Client: The target is the S1 motif domain of exoribonuclease 2 from Actinobacillus pleuropneumoniae serotype 7: AVEFDCEIADVSRGGVRAKVIANGAQIFVPFSTLHDKKEEMEFRPEEIALYIKGEKAYQIGQAVKVKLTEVRLETRSIVGNII

The starting binder is a nanobody: QVQLVESGGGLVQPGGSLRLSCVASGFTISSSNVFAVGWFRQAPGKEREGLSLIYIQDRPRTSYSDSVKGRFTISRDNAKNTVYLQMNSLKPEDTAVYYCVALAVLRGLLGYYWGQGTQVTVSS

This is the structural model for those sequences.
């Protein structure tokens, strides 16, 4: 019950914002949970996409399944992992 | 009908203690549909501030904001469907409306479900 079908709504410097298809709830997915090696990740703001090892890995409109992991108390942000 | 009802607020002197309770009805706080339960507060003229959460799923764990860590303790009693906030060493800056919250999937919708709040005033 903590896994949701989502669509990527944004890619920004710190992570991916995934929108739950059923109701529009927004889940933040930090880049650090998407790949082990930071030097292999490249955020391209002009494409609004994250590249991993030179390949486009995450972009707006992409369907993903997200598992909730925590809430950031400072911002009320729901945080999850793409699975 | 989903409800969270807070109680235990009131007027207390600096350095004092207060225990808040939040009784849930219409859902079970230990259910697989509940991700987290806990407490936020809102002081006059300020944004609502997260204080503490109990995460229900996977590995049970708790979190605290830096402003209350060491002074406040969250707990729950599943048999009573209740979440508690023990507040010690209270300061005037703890004056706020305290809200119980659940992050859950209820009636198919992921969202925050809030109580109506209980006033805590810390004053001499």
């Amino acid at each position: 019950a903590v896994e949701f079908d989502c669509e990527i709504a944004d890619v920004s410097r710190g992570g991916v914002r995934a929108k739950v298809i059923a109701n529009g709830a927004q889940i933040f997915v930090p880049f650090s949970t998407l790949h082990d090696k930071k030097e292999e990740m490249e955020f391209r703001p002009e494409e609004i996409a994250l590249y991993i090892k030179g390949e486009k890995a995450y972009q707006i409109g992409q369907a993903v399944k997200v598992k909730l992991t925590e809430v950031r108390l400072e911002t009320r942000s729901i945080v999850g992992n793409i699975i | 009908q989903v409800q969270l009802v807070e109680s235990g607020g009131g007027l207390v002197q600096p350095g004092g203690s207060l225990r808040l309770s939040c009784v849930a009805s219409g859902f079970t706080i230990s259910s697989s549909n509940v991700f987290a339960v806990g407490w936020f507060r809102q002081a006059p003229g300020k944004e609502r501030e997260g204080l503490s959460l109990i995460y229900i799923q996977d590995r049970p764990r708790t979190s605290y904001s830096d402003s209350v860590k060491g002074r406040f303790t969250i707990s729950r009693d599943n048999a009573k469907n209740t979440v508690y906030l023990q507040m010690n060493s209270l300061k005037p800056e703890d004056t706020a409306v305290y809200y119980c919250v659940a992050l859950a999937v209820l009636r198919g919708l992921l969202g925050y479900y809030w109580g109506q709040g209980t006033q805590v005033t810390v004053s001499s």

Where do they meet?

Consultant: At a site made mostly of strands, where the target's hydrophobic Val2, Phe4, Leu68, Val71, Leu73 and Ile78 lie alongside its polar Asn23, Lys67 and Arg76. All structures and outcomes here are computed rather than measured. Numbering is sequential along each chain, with no antibody scheme.

Client: Does changing the binder's leucine 103 to aspartate weaken the interaction?

Consultant: Yes, the predicted interaction is far weaker. In the parent, meaning the best design so far, this CDR3 leucine rests against the target's Ile78. The mutant has no reliable pose, plausibly because burying a charge beside a hydrophobic residue is costly.

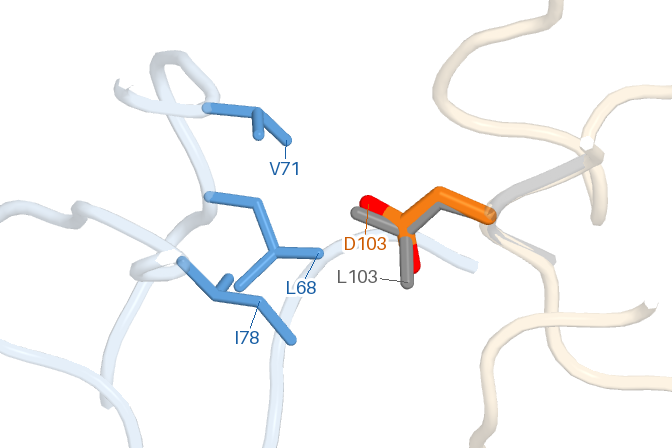
Leucine 103 (gray) to aspartate (orange), laid onto the parent's pose, with the target's Leu68, Val71 and Ile78 in blue. Here and below, any dashes link polar atoms that lie close in one sampled model; the text counts only contacts that most of the models share.

Client: With glutamine 57 to arginine, would the binder hold on more firmly?

Consultant: No, much less firmly, by prediction. Gln57 in CDR2 lies against the target's Val2, and the mutant cannot be placed with confidence. A longer, charged side chain may suit that small nonpolar neighbour poorly.

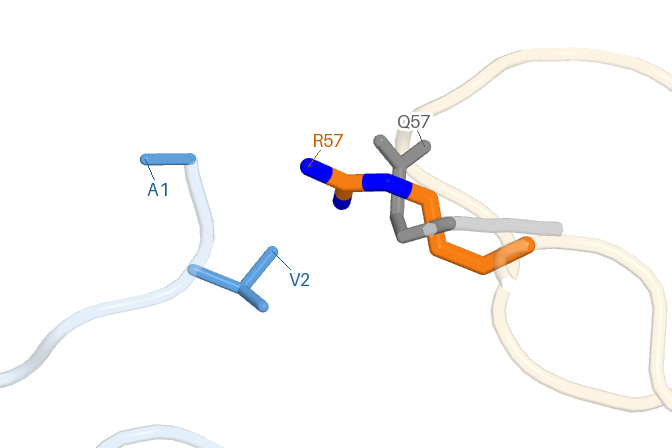
Glutamine 57 to arginine, with the target's Ala1 and Val2.

Client: Should I expect tyrosine 112 to phenylalanine to leave binding intact, or change it?

Consultant: Expect a change for the better. Tyr112 in CDR3 hydrogen-bonds to the backbone of the target's Arg76 and touches Ile78. Phenylalanine gives up that bond but contacts Val71, Arg76 and Ile78, suggesting that the ring settles better without its hydroxyl. This mutant becomes the parent.

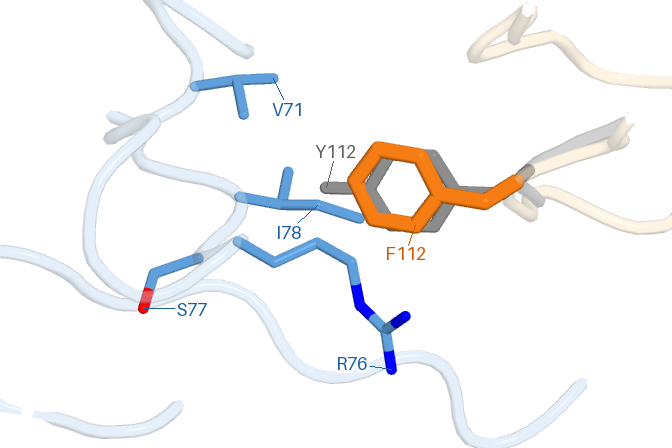
Tyrosine 112 to phenylalanine, with the target's Val71, Arg76 and Ile78.

Client: Does aspartate 58 to tyrosine weaken the interaction?

Consultant: No, the modelled interaction is essentially unaffected. This CDR2 position trades a salt bridge with the target's Lys67 for packing against Lys67 and Thr69, apparently an even exchange. The parent keeps aspartate.

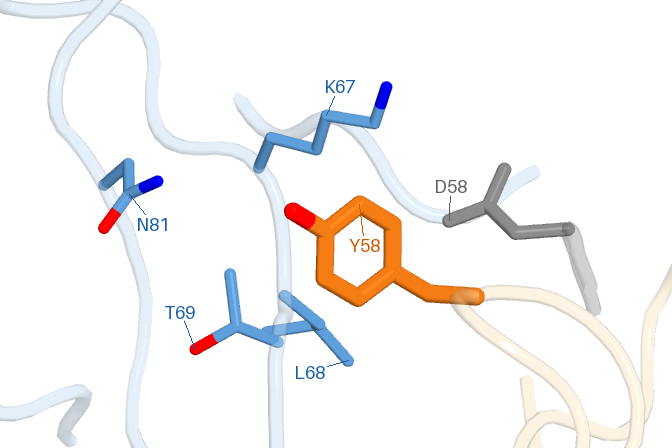
Aspartate 58 to tyrosine, with the target's Lys67 and Thr69.

Client: Would phenylalanine 35 to asparagine give a firmer hold?

Consultant: No, the predicted hold is less firm. Phe35 in CDR1 spans the target's Val2, Leu68, Thr69 and Glu70. The smaller, polar asparagine reaches only Leu68, so lost packing is the likely cost.

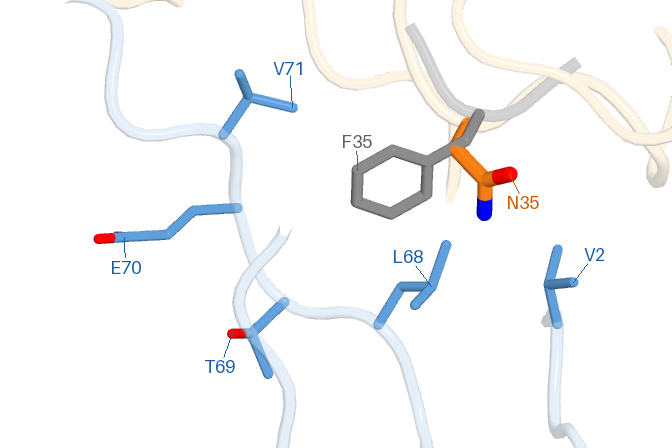
Phenylalanine 35 to asparagine, with the target's Val2, Leu68, Thr69 and Glu70.

Client: Should I expect phenylalanine 35 to tyrosine to change binding?

Consultant: Yes, expect it to worsen. The ring keeps the target's Val2 and Leu68 and gains Phe4, but leaves Thr69 and Glu70, while the binder's Gln57 loses Val2. Accommodating the hydroxyl seems to shift the ring.

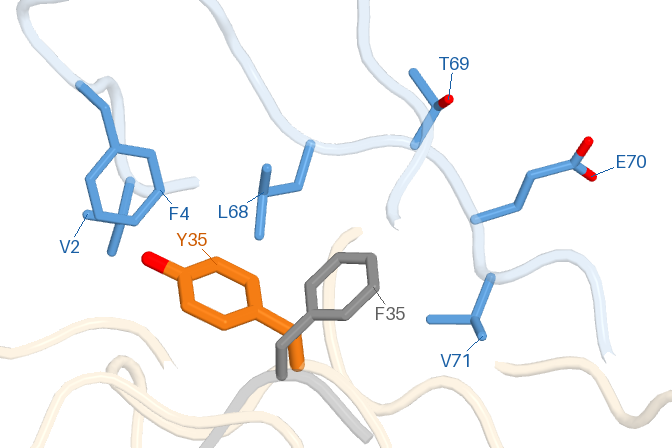
Phenylalanine 35 to tyrosine, with the target's Val2, Phe4 and Leu68 through Val71.

Client: Does valine 105 to threonine weaken the interaction?

Consultant: No, the predicted interaction tightens. Val105 in CDR3 sits against the target's Phe4, whereas threonine only grazes Ala1 and Phe4. These contacts don't explain the gain, though a polar group of similar size may be more comfortable if partly exposed to water. Thr105 joins Phe112 in the parent.

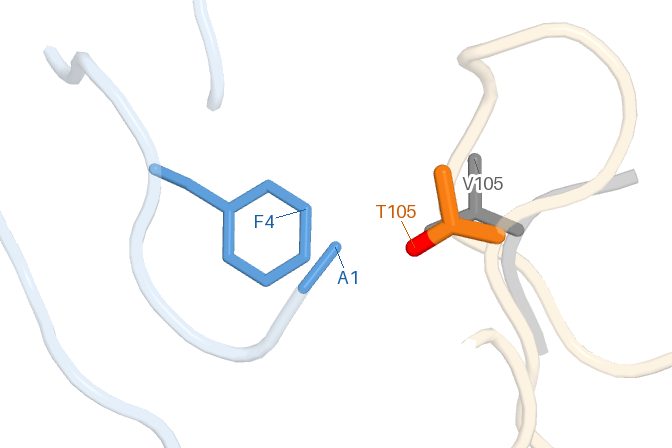
Valine 105 to threonine, with the target's Ala1 and Phe4.

Client: Would the binder grip more firmly with phenylalanine 112 to isoleucine?

Consultant: No, far less firmly in the prediction. Phenylalanine bridges the target's Val71, Arg76 and Ile78, while isoleucine yields no trustworthy pose. Being hydrophobic appears insufficient without the ring's reach and flat face.

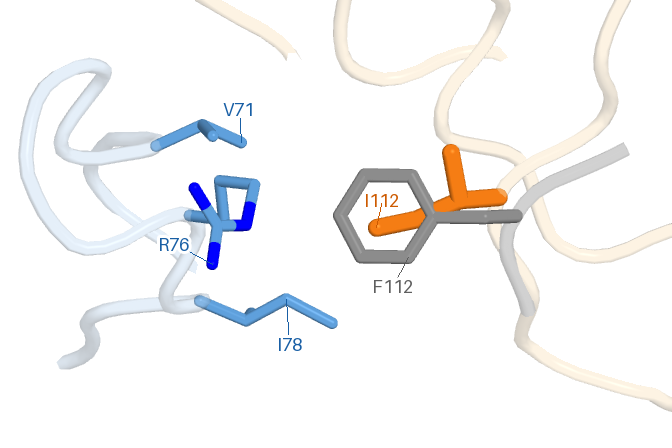
Phenylalanine 112 to isoleucine, with the target's Val71, Arg76 and Ile78.

Client: Is leucine 103 to tryptophan likely to leave binding intact?

Consultant: No, predicted binding becomes much worse. Tryptophan keeps the target's Ile78 and adds Val71, while the binder's Phe35 gains Val71 and its Leu110 gains Ile78. The added contacts don't account for the loss, but so large a ring may crowd the interface.

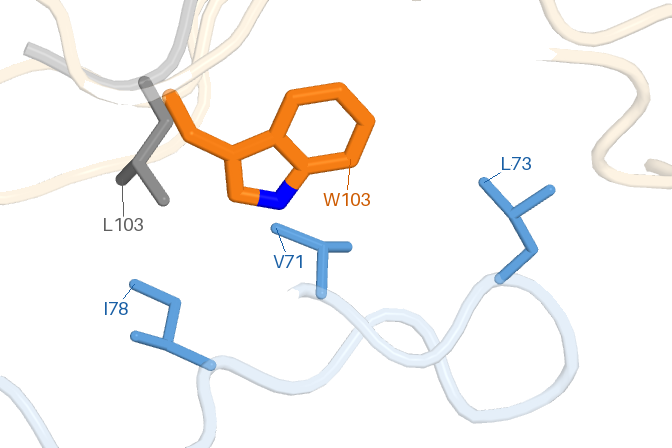
Leucine 103 to tryptophan, with the target's Val71, Leu73 and Ile78.

Client: Does phenylalanine 35 to tyrosine weaken the interaction now that the parent carries Thr105?

Consultant: Yes, and the computed loss is large. The ring again exchanges the target's Thr69 and Glu70 for Phe4. The binder's Leu110 gains Ile78, but a backbone hydrogen bond between the parent's Ser32 and the target's Ala1 disappears, which may add to the penalty.

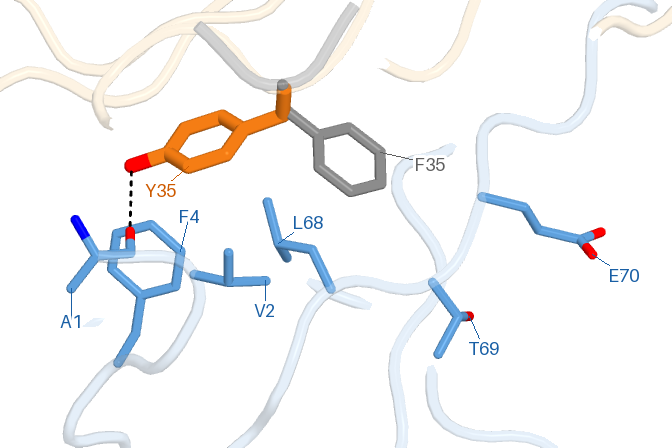
Phenylalanine 35 to tyrosine, with the target's Ala1, Phe4, Thr69 and Glu70.

Client: Would threonine 105 to leucine make the hold firmer?

Consultant: No, the modelled hold is far looser. Leucine restores packing against the target's Phe4, which threonine only brushes, but the binder's Ser32 loses its bond to Ala1. Extra bulk here may disturb the start of the target chain.

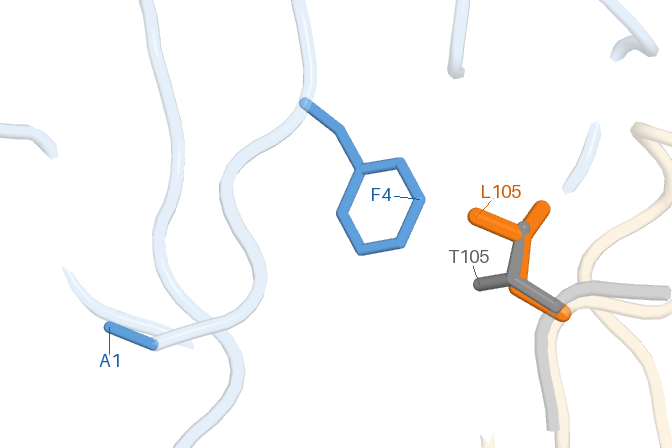
Threonine 105 to leucine, with the target's Ala1 and Phe4.

Client: Should I expect arginine 61 to tyrosine to preserve binding, or change it?

Consultant: Expect a large change for the worse. Arg61 in CDR2 hydrogen-bonds to the backbone of the target's Thr69, whereas tyrosine finds no lasting contact. A rigid ring probably cannot place a donor where flexible arginine does.

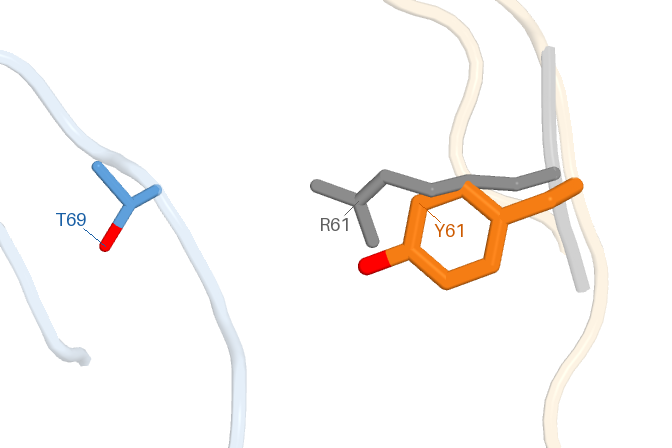
Arginine 61 to tyrosine, with the target's Thr69.

Client: Does phenylalanine 112 to leucine weaken the interaction?

Consultant: Yes, it is predicted to, though less severely than isoleucine. Leucine retains the target's Ile78 but loses Val71 and Arg76. The binder's Leu103 and Arg48 respectively pick those up, apparently without making up for the ring.

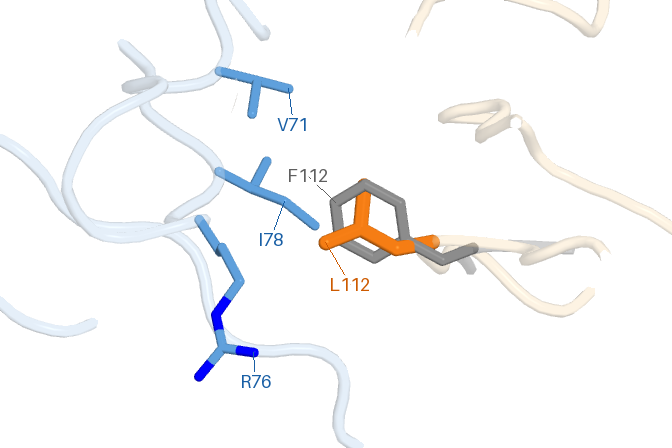
Phenylalanine 112 to leucine, with the target's Val71, Arg76 and Ile78.

Client: With leucine 110 to tyrosine, would the binder hold more firmly?

Consultant: No, the expected hold is much weaker. Leu110 in CDR3 nestles among the target's Phe4, Ala25 and Leu68, and its backbone hydrogen-bonds to Asn23. No dependable pose emerges with tyrosine, which may be too long and polar for that hollow.

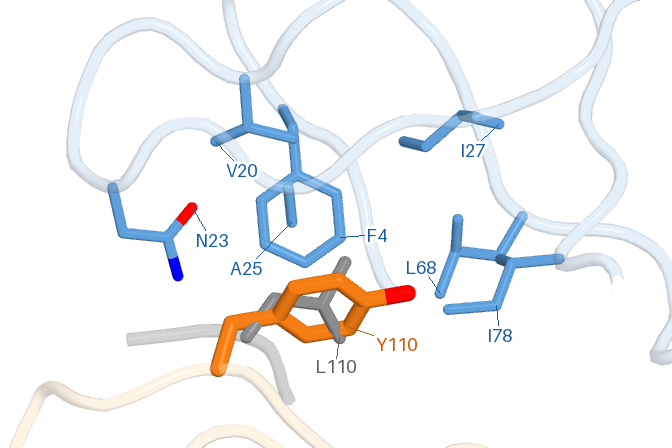
Leucine 110 to tyrosine, with the target's Phe4, Asn23, Ala25 and Leu68.

Client: Should leucine 109 to glycine leave binding intact, or change it?

Consultant: It changes predicted binding for the better. Leu109 in CDR3 leans on the target's Asn23. Glycine hardly reaches that residue, but the backbone of the binder's Gly108 now hydrogen-bonds to it. Glycine allows backbone angles that other residues disfavor, which may let the loop make this bond. The substitution passes into the parent.

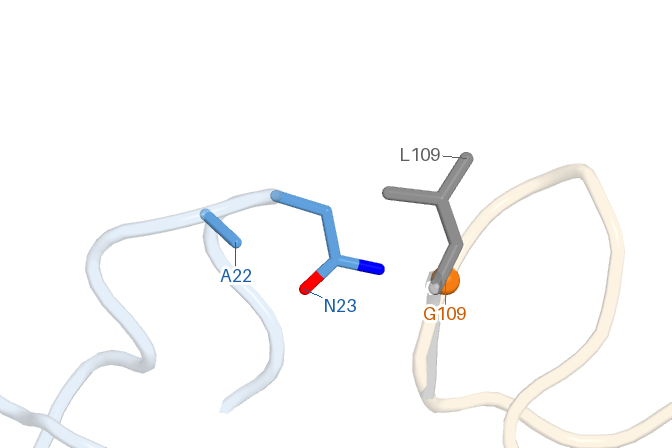
Leucine 109 to glycine, with the target's Ala22 and Asn23.

Client: Does glycine 109 to glutamine weaken the interaction?

Consultant: Yes, the computed interaction weakens sharply. Like glycine, glutamine only skims the target's Asn23, and the bond from the binder's Gly108 is lost, consistent with a side chain restricting the loop.

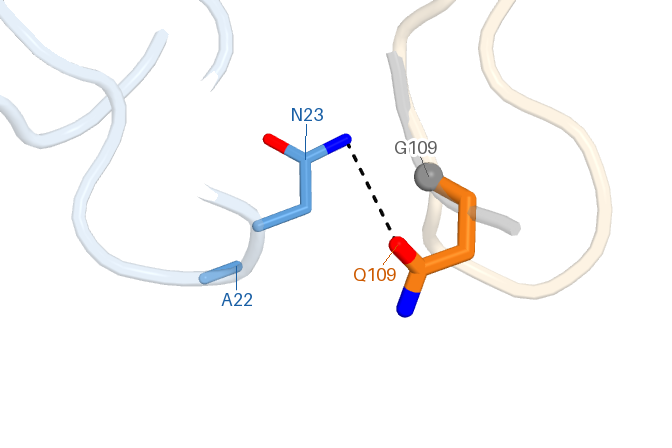
Glycine 109 to glutamine, with the target's Ala22 and Asn23.

Client: Would glycine 109 to serine give a firmer grip?

Consultant: No, the predicted grip is far weaker. Serine makes its own hydrogen bond to the target's Asn23, but the binder's Gly108 again loses its bond. Even a small side chain seems to work against that loop shape.

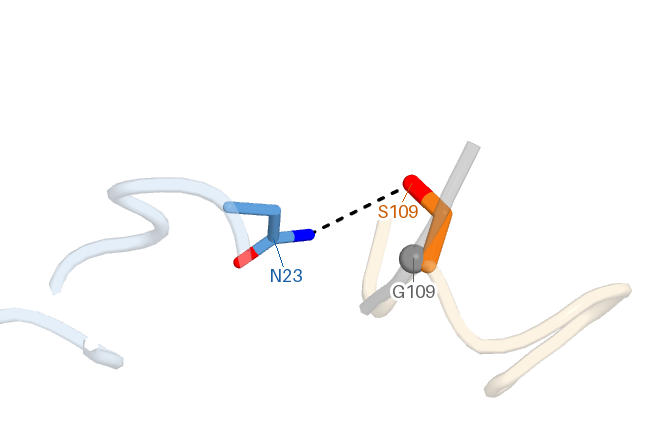
Glycine 109 to serine, with the target's Asn23.

Client: Which design comes out best overall?

Consultant: The one combining tyrosine 112 to phenylalanine, valine 105 to threonine and leucine 109 to glycine, all in CDR3. It is predicted to bind far better than the starting design, with a confidently modelled interface. Its sequence is: QVQLVESGGGLVQPGGSLRLSCVASGFTISSSNVFAVGWFRQAPGKEREGLSLIYIQDRPRTSYSDSVKGRFTISRDNAKNTVYLQMNSLKPEDTAVYYCVALATLRGGLGFYWGQGTQVTVSS

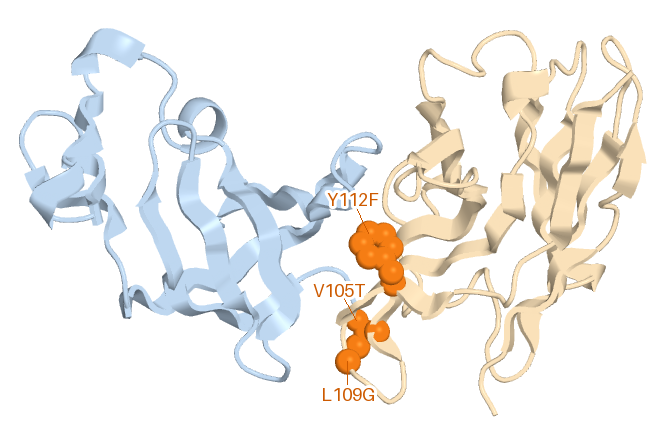
The whole final complex, target pale blue and binder pale orange, with side chains that differ from the start as orange spheres.

Client: What does this target want from a binder?

Consultant: The predictions favor closely fitted hydrophobic side chains: phenylalanine at 35 over the target's Val2 and Leu68 through Glu70, phenylalanine at 112 across Val71, Arg76 and Ile78, leucine at 103 against Ile78, and leucine at 110 among Phe4, Ala25 and Leu68. The binder's Phe40, Leu53, Tyr55 and Trp114 add packing, though no mutant tests them.

Around that core, they favor glutamine at 57, a compact threonine at 105, arginine at 61 to reach the target's backbone, and glycine at 109, which accompanies the bond from Gly108 to the target's Asn23. Position 58 accepts aspartate or tyrosine.

They disfavor charge or great bulk at 103, arginine at 57, asparagine at 35, leucine at 105, aliphatic replacements at 112, and tyrosine at 35, 61 or 110. They also argue against gaining a side-chain contact at the expense of the backbone hydrogen bonds made by the binder's Ser32 and Gly108.